Interviewer: Which surface of the target does the binder cover?

Designer: A helical face and the neighbouring loops of a Mycoplasma envelope stress response protein of the Asp23/Gls24 family. The binder is an antibody Fv. Structures and binding effects here are all predictions, not experimental findings.

Interviewer: The target reads: MYIDIEKNSKGNLKIESKVINRLVENVILSMTKISDPKNVSSSIYVLDENQLHILATIKIGDEKLQDLNINEDKIFKAIDKTINQTISMKPKNINISYIR

The starting design is: VH: EVKLHQSGAELVNPGASVKISCKAPGYSIKNSYMEWVKQRPGHGLEWIGEIEAGNGETNYNEKFKDKATFTADTSSNTAYMQLSSLTSDDSAVYYCAKNGFYYWGQGTTVTVSS VL: DIELTQSPSSMYASLGERVTITCKASQDIGIYLNWFQQKPGKSPKTLIYHTSKLADGVPSRFSGSGSGQDYSLIISSLEFEDMGIYYCLQQDEDPYTFGGGTKLELK

Here is the predicted structure of the unmutated complex.
């Protein structure tokens, strides 16, 4: 799936949703003690043409959030900053869902 | 701290099967991946595949799809790998690993008599 | 399959020496590069995960760096206990693959 990024008047730039998902996943993996990359996944949705919504899913199994060094506020800020700096978009919503 | 305990060494005849266990005492394997790795003497490491114990989903390295079968018993918190139709090429140390290879079992030596 | 090429395949180094081991991937693997140490008769031990994160209990003289296709494991000052074989692993794409190993011996 491709998402349009409008950077200037000279043309449209497109990016695969997979690239955005990888950026989100990398931020979370970098900020936590989650050692298995398969335990973090990201889904993005574009509503009303330009509203980027991000849902990250973290598989925690038997681990406790504090043992994995998961700080949601810091993660939200880092994702927002990374997306803004990389593709010049501000996410409308960023949510984290946990599964055991 | 996750500690993985594997079943003991196996000496088996060609053509037989062997089933290796990997137990994670005090730690649920239900919604995690267990990785399986082969190491032949003097050789490197080869990923055999993985199983997510809670739903039984498996992902095999194509090289091993006809050799290895993964199962898991969440009630006993144990993952299993069965190796079938054993040949001398299957003589190796086999490891289980968890949490993206962060934790490793002690290894199980399988020796196929020639 | 993604091929990981480790260099050197073996090396001798002196106590206190800075040691660098490299791992080159056949394609971009992002952060998904891990480093392990294996001593004779023992299972692999995680040193570094996700390129640069130090595993719990691993001495701070170990560090990792890299991006794209080029990755390095660095031992800032070699100690006797650091002898063994070092492996890299990529977890970006199935099948997961290991490097061929680097044997580190005391000079």
């Amino acid at each position: 799936m491709y998402i349009d990024i409008e950077k200037n008047s000279k043309g449209n730039l497109k990016i695969e949703s997979k690239v955005i998902n990888r950026l989100v996943e990398n931020v979370i993996l970098s900020m936590t003690k989650i050692s298995d990359p398969k335990n973090v996944s990201s889904s993005i949705y574009v509503l009303d043409e330009n509203q980027l919504h991000i849902l990250a899913t973290i598989k925690i199994g038997d681990e406790k959030l504090q043992d994995l060094n998961i700080n949601e506020d810091k993660i939200f800020k880092a994702i927002d900053k990374t997306i803004n700096q990389t593709i010049s978009m501000k996410p409308k919503n960023i949510n984290i869902s946990y599964i055991r | 701290e996750v500690k993985l305990h594997q079943s003991g060494a196996e000496l088996v005849n060609p053509g037989a099967s062997v089933k290796i266990s990997c137990k994670a005492p005090g730690y649920s394997i239900k919604n995690s991946y267990m990785e399986w790795v082969k190491q032949r003497p003097g050789h490197g490491l080869e990923w055999i595949g993985e199983i997510e114990a809670g739903n039984g989903e498996t992902n095999y390295n194509e090289k091993f799809k006809d050799k290895a079968t993964f199962t898991a018993d969440t009630s006993s918190n144990t993952a299993y790998m069965q190796l079938s139709s054993l040949t001398s090429d299957d003589s190796a140390v086999y490891y289980c690993a968890k949490n993206g290879f962060y934790y490793w079992g002690q290894g199980t030596t399988v020796t196929v008599s020639s | 399959d993604i091929e990981l090429t480790q260099s050197p395949s073996s090396m001798y180094a002196s106590l206190g020496e800075r040691v660098t081991i490299t791992c080159k991937a056949s394609q971009d693997i992002g952060i998904y590069l891990n480093w392990f140490q294996q001593k004779p008769g023992k299972s692999p031990k995680t040193l570094i995960y996700h390129t640069s994160k130090l595993a719990d209990g691993v001495p701070s003289r170990f560090s990792g760096s890299g991006s794209g296709q080029d990755y390095s494991l660095i031992i800032s000052s070699l100690e006797f206990e650091d002898m063994g074989i070092y492996y890299c692993l990529q977890q970006d794409e199935d099948p997961y693959t290991f490097g061929g190993g680097t044997k580190l011996e005391l000079k």

Numbering runs sequentially along each chain. H: and L: mark the antibody's heavy and light chains, and unprefixed residues are the target's.

The first variant is H:Tyr27→Phe/L:Tyr49→Lys. H:Tyr27 grazes Asp62 and Glu63, while L:Tyr49, in the framework, rests against Ser35. Does the association become less stable?

Designer: Yes, it is predicted to be far less stable, and no reliable binding position emerges. Lysine near Lys33 may be a poor substitute for a ring, but the two swaps can't be separated.

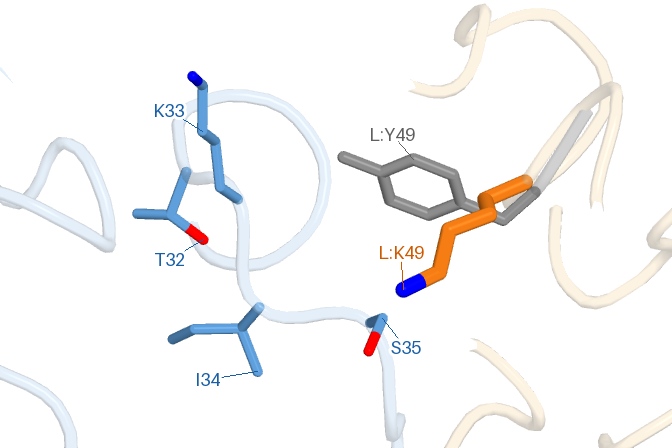
L:Tyr49→Lys, laid onto the earlier pose beside Thr32 to Ser35, with the old side chain gray, the new one orange and the target blue. Each close-up shows one of several predicted models, with close polar atoms joined by dashes; only those that persist from model to model count as bonds in the text.

Interviewer: Consider H:Gly54→Arg/H:Asn59→Glu in CDR-H2. The glycine has no steady contact, and the asparagine brushes Lys38. Does this raise, lower or preserve binding?

Designer: It raises predicted binding, so this becomes the working design. H:Arg54 hydrogen-bonds to the backbone of Arg100, which H:Asn31 leaves for Gly61, and H:Tyr33 gains a bond to Lys59. H:Glu59 still only brushes Lys38. The arginine's reach may help, though it isn't tested alone.

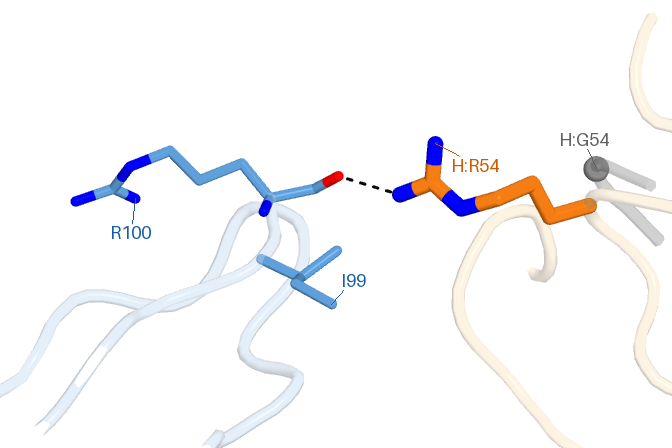
H:Gly54→Arg beside Ile99 and Arg100.

Interviewer: Is L:Gly30→Thr likely to hurt? That CDR-L1 glycine makes no lasting contact.

Designer: Yes, it likely hurts, and we keep glycine. Threonine merely skims Asn26, so the contacts don't explain the loss.

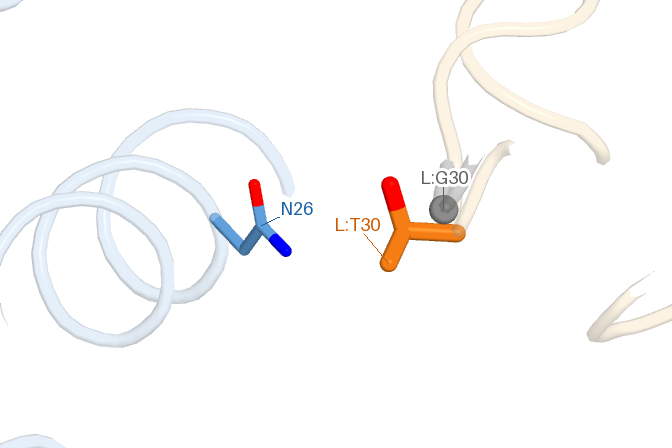
L:Gly30→Thr near Asn26.

Interviewer: L:Tyr49 lies against Ser35, and L:Gln91 in CDR-L3 against Pro37. Does L:Tyr49→Trp/L:Gln91→Phe destabilize the complex?

Designer: Yes, severely in the prediction, leaving no trustworthy pose. The larger side chains may crowd the target's loop, but either could be responsible.

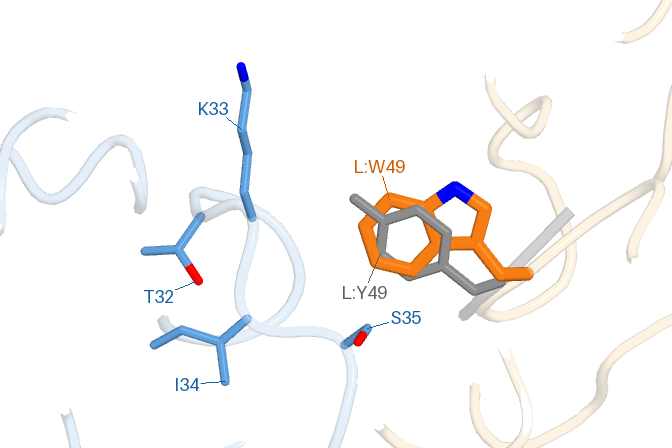
L:Tyr49→Trp beside Thr32 to Ser35.

Interviewer: Take L:Ile31→Lys, where the CDR-L1 isoleucine sits against Asn26 and Leu29 on the helix. Which way does binding move?

Designer: Up, by prediction, and we carry it forward. Lysine only grazes Asn26, but L:Gly30 gains a backbone hydrogen bond to that residue, L:Tyr49 reaches Lys33, and H:Asn31 returns to Arg100. Meanwhile the H:Glu52 salt bridge to Lys59 goes, as do bonds from L:Tyr32 to Asn26 and L:His50 to Ser35. The benefit may come from the interface resettling.

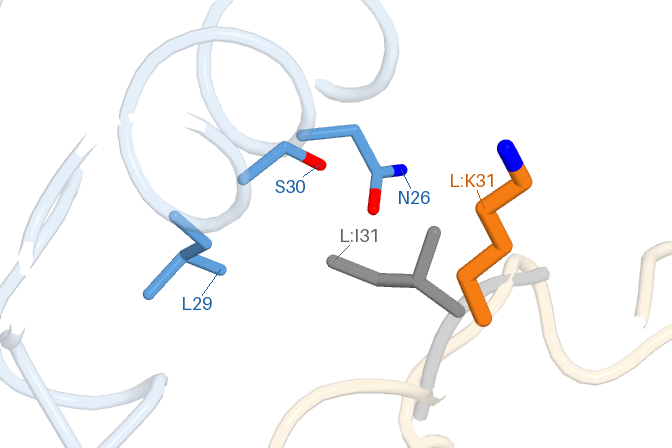
L:Ile31→Lys near Asn26, Leu29 and Ser30.

Interviewer: With the backbone of L:Gly30 now bonded to Asn26, would L:Gly30→Thr harm the interaction?

Designer: No, this time it should help, and it joins the working design. Threonine keeps that bond while packing against Arg22 and hydrogen-bonding to it. L:Tyr32 also bonds to Arg22, and the H:Glu52 bridge returns. The neighbouring lysine swap apparently positions the loop so that threonine becomes useful.

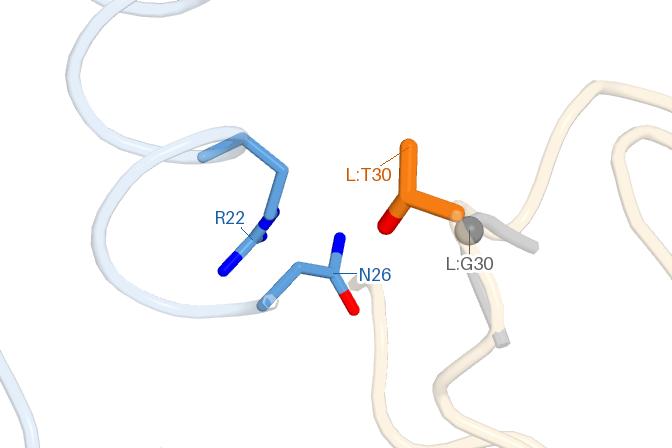
L:Gly30→Thr with Arg22 and Asn26.

Interviewer: Does H:Glu57→Thr/H:Glu59→Asn make the association less stable? H:Glu57 has no steady partner, and H:Glu59 just touches Lys38.

Designer: No, it is computed to become more stable, so both swaps stay, restoring the original H:Asn59. Neither new residue holds the target. H:Glu35 gains a salt bridge to Lys38, while H:Tyr33 loses its bond to Lys59. Removing spare negative charges may let Lys38 settle against the acids that remain.

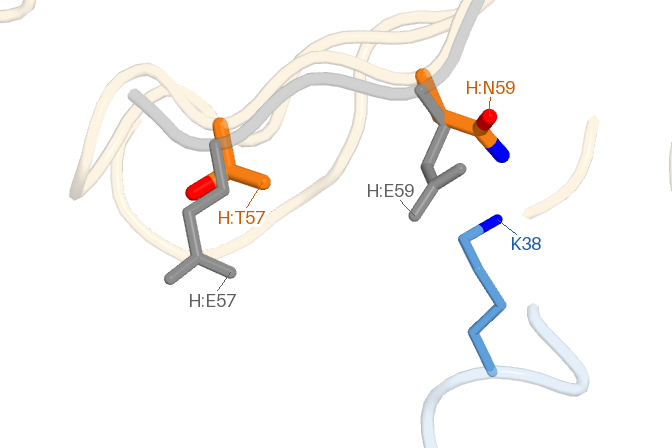
H:Glu57→Thr/H:Glu59→Asn near Lys38.

Interviewer: Consider H:Tyr33→Leu. This CDR-H1 ring presses against Lys38. What happens to binding?

Designer: Predicted binding falls, so tyrosine stays. Leucine still packs there, and Lys38 gains a salt bridge with L:Asp94 and a hydrogen bond with L:Tyr96, but loses H:Glu35. The flat ring may hold the lysine in a better position.

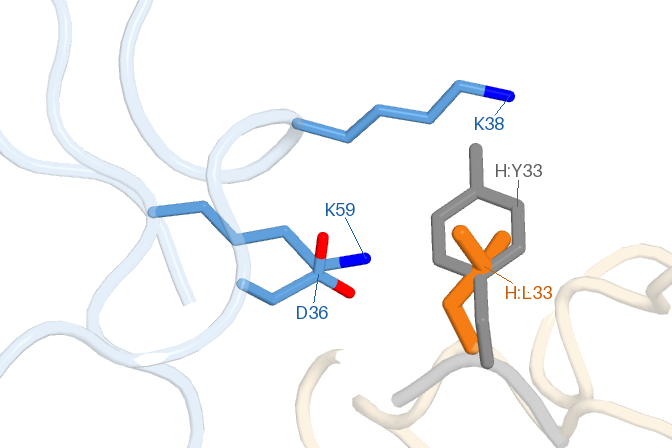
H:Tyr33→Leu with Asp36, Lys38 and Lys59.

Interviewer: L:Thr30 engages Arg22 and Asn26, and L:Tyr96 in CDR-L3 lightly touches Lys38. Is L:Thr30→Leu/L:Tyr96→Arg likely to hurt?

Designer: Yes, it probably does, and we drop it. Leucine keeps the packing and backbone bond but has no hydroxyl to offer Arg22. L:Arg96 puts positive charge beside Lys38, whose bridge to H:Glu35 disappears. Either swap could be costly.

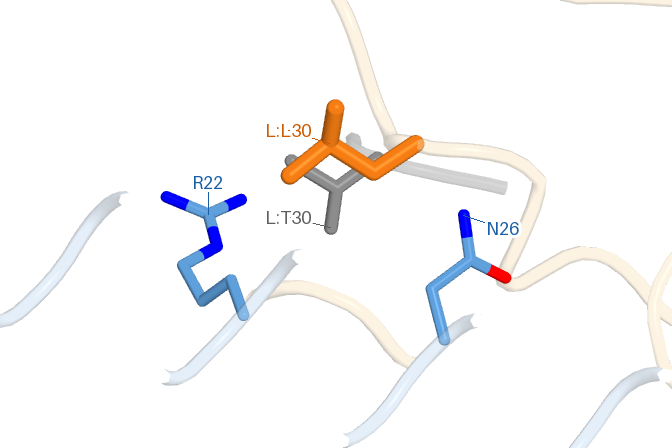
L:Thr30→Leu with Arg22 and Asn26.

Interviewer: The backbone of H:Asn99, in CDR-H3, bonds to Ser35. L:Lys53, in CDR-L2, lies against Ser30 and bonds to the backbones of Leu29, Thr32 and Ile34. Does H:Asn99→Ala/L:Lys53→Phe weaken the association?

Designer: Yes, greatly in the model, and the antibody binds in a different pose. L:Phe53 meets Arg22, Leu23 and Asn26, while H:Ala99 brushes Glu16, Thr86 and Ile87. Phenylalanine can't donate lysine's hydrogen bonds, which may release an anchor, although the alanine could contribute.

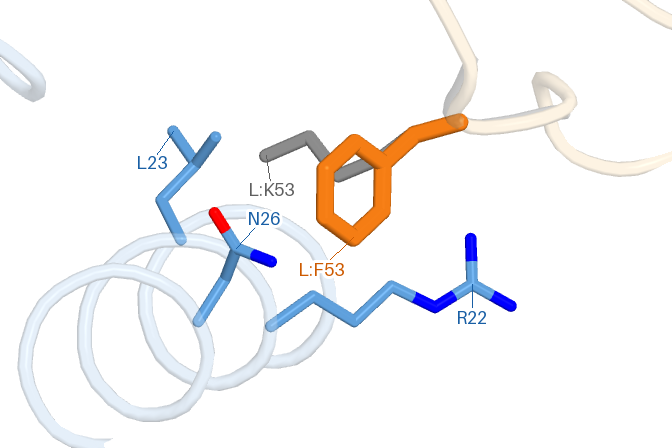
L:Lys53→Phe near Arg22, Leu23 and Asn26, with the old binder laid onto the new pose.

Interviewer: Take H:Asn31→Ser in CDR-H1. The asparagine now rests on Gly61 and hydrogen-bonds to Asp62. Is binding raised, lowered or preserved?

Designer: Roughly preserved in the prediction, and the working design stands. The shorter serine only skims Lys59, Gly61, Asp62 and Arg100, suggesting that asparagine's contacts add little.

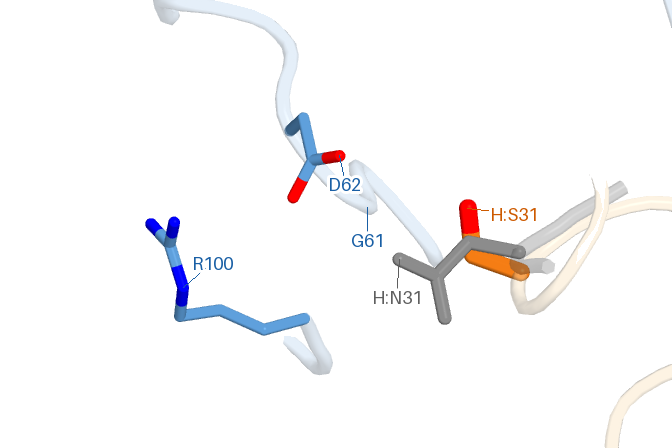
H:Asn31→Ser near Gly61, Asp62 and Arg100.

Interviewer: Would H:Gly100→Ser hurt? This CDR-H3 glycine bonds to Asp36 through its backbone.

Designer: Yes, it is expected to hurt badly. Serine packs against Asp36, but the backbone bond is gone, along with that from H:Asn99 to Ser35. Lys38 gains a bond to L:Tyr96 and loses its packing with H:Glu50. Even a small side chain seems to prevent the two loops' close approach, so glycine stays.

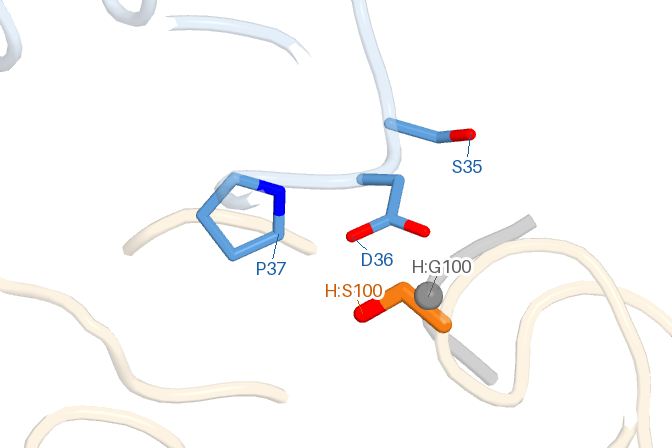
H:Gly100→Ser with Ser35, Asp36 and Pro37.

Interviewer: H:Tyr102, in the same loop, leans on Ser35. Does H:Tyr102→Ser make the complex less stable?

Designer: Yes, the modelled complex is less stable, and we retain tyrosine. Serine hydrogen-bonds to Ser35, and H:Tyr33 bonds to Lys59 again. But Lys38 loses the H:Glu35 bridge and H:Glu50 packing, and H:Asn31 loses its bond to Asp62. The broad ring probably helps seat the heavy chain.

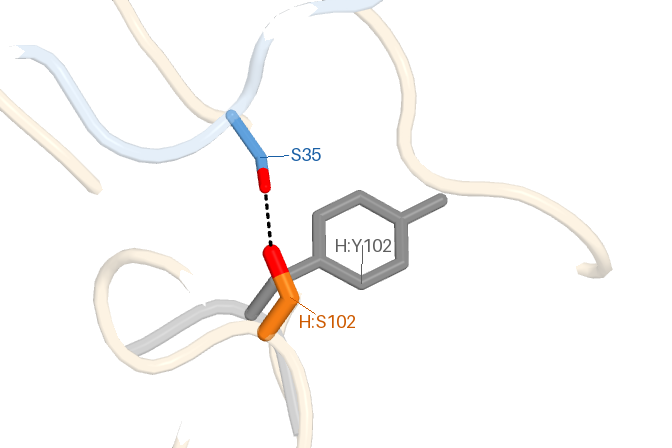
H:Tyr102→Ser beside Ser35.

Interviewer: Consider L:Tyr49→Thr/L:Lys53→Leu. The tyrosine covers Lys33 and Ser35, and the lysine has its backbone partners and Ser30. How does binding respond?

Designer: It is predicted to drop, so neither swap is kept. Threonine makes no steady contact, and leucine retains only the packing against Ser30. L:His50 gains packing against Asn26, which apparently can't make up for the missing ring and hydrogen bonds.

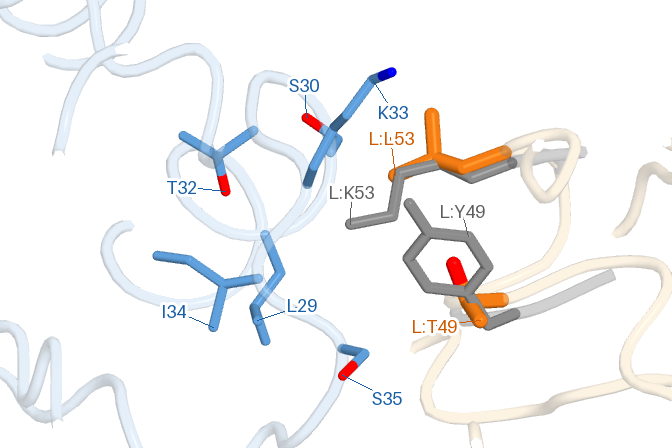
L:Tyr49→Thr/L:Lys53→Leu with Leu29, Ser30 and Thr32 to Ser35.

Interviewer: L:His50 in CDR-L2 bonds to Asn26 and lies against Leu29, and L:Gln91 still meets Pro37. Is L:His50→Trp/L:Gln91→His likely to do harm?

Designer: Yes, a great deal, the prediction says. Tryptophan spreads over Asn26, Leu29 and Ser30 without the hydrogen bond, while the new histidine stays on Pro37. L:Tyr96 gains a bond to Lys38, but those from L:Thr30 to Asn26 and H:Asn31 to Asp62 vanish. Extra bulk may shift the interface, though neither swap can be singled out.

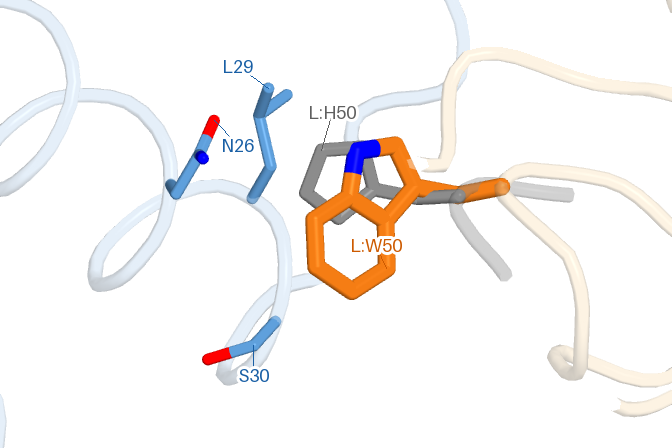
L:His50→Trp against Asn26, Leu29 and Ser30.

Interviewer: Which design comes out best overall?

Designer: The working design, carrying H:Gly54→Arg/H:Glu57→Thr/L:Gly30→Thr/L:Ile31→Lys. It is predicted to bind far better than the start, with a confidently modelled interface, although H:Arg54 is no longer among its main contacts.

Its sequence is: VH: EVKLHQSGAELVNPGASVKISCKAPGYSIKNSYMEWVKQRPGHGLEWIGEIEARNGTTNYNEKFKDKATFTADTSSNTAYMQLSSLTSDDSAVYYCAKNGFYYWGQGTTVTVSS VL: DIELTQSPSSMYASLGERVTITCKASQDITKYLNWFQQKPGKSPKTLIYHTSKLADGVPSRFSGSGSGQDYSLIISSLEFEDMGIYYCLQQDEDPYTFGGGTKLELK

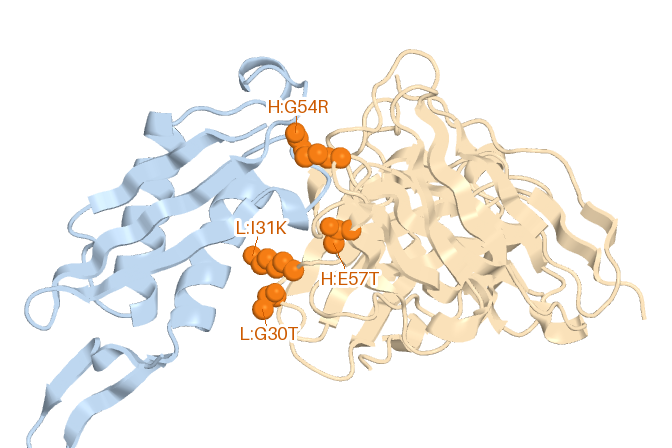
The whole final complex, with the target pale blue, the binder pale orange and side chains that differ from the start as orange spheres.

Interviewer: What does this target want from a binder?

Designer: The predictions favor a close fit around Ser35, Asp36 and Pro37, with no side chain at H:Gly100 and a ring at H:Tyr102. Lys38 suits the aromatic H:Tyr33 and the acids H:Glu35 and H:Glu50, while H:Glu52 pairs with Lys59. On the helix, they favor the small, polar L:Thr30, provided L:Lys31 is beside it, with L:Asp92 bridging to Arg22. H:Asn31 tolerates serine.

Paired swaps give less certain lessons. They favor keeping L:Tyr49 over the loop, the hydrogen-bond donor L:Lys53 at the helix end, and the modest size of L:His50 and L:Gln91. Near Lys38, they suggest avoiding both positive charge and surplus acids. A new contact is a poor bargain when it displaces the backbone bonds and salt bridges that appear to seat the antibody.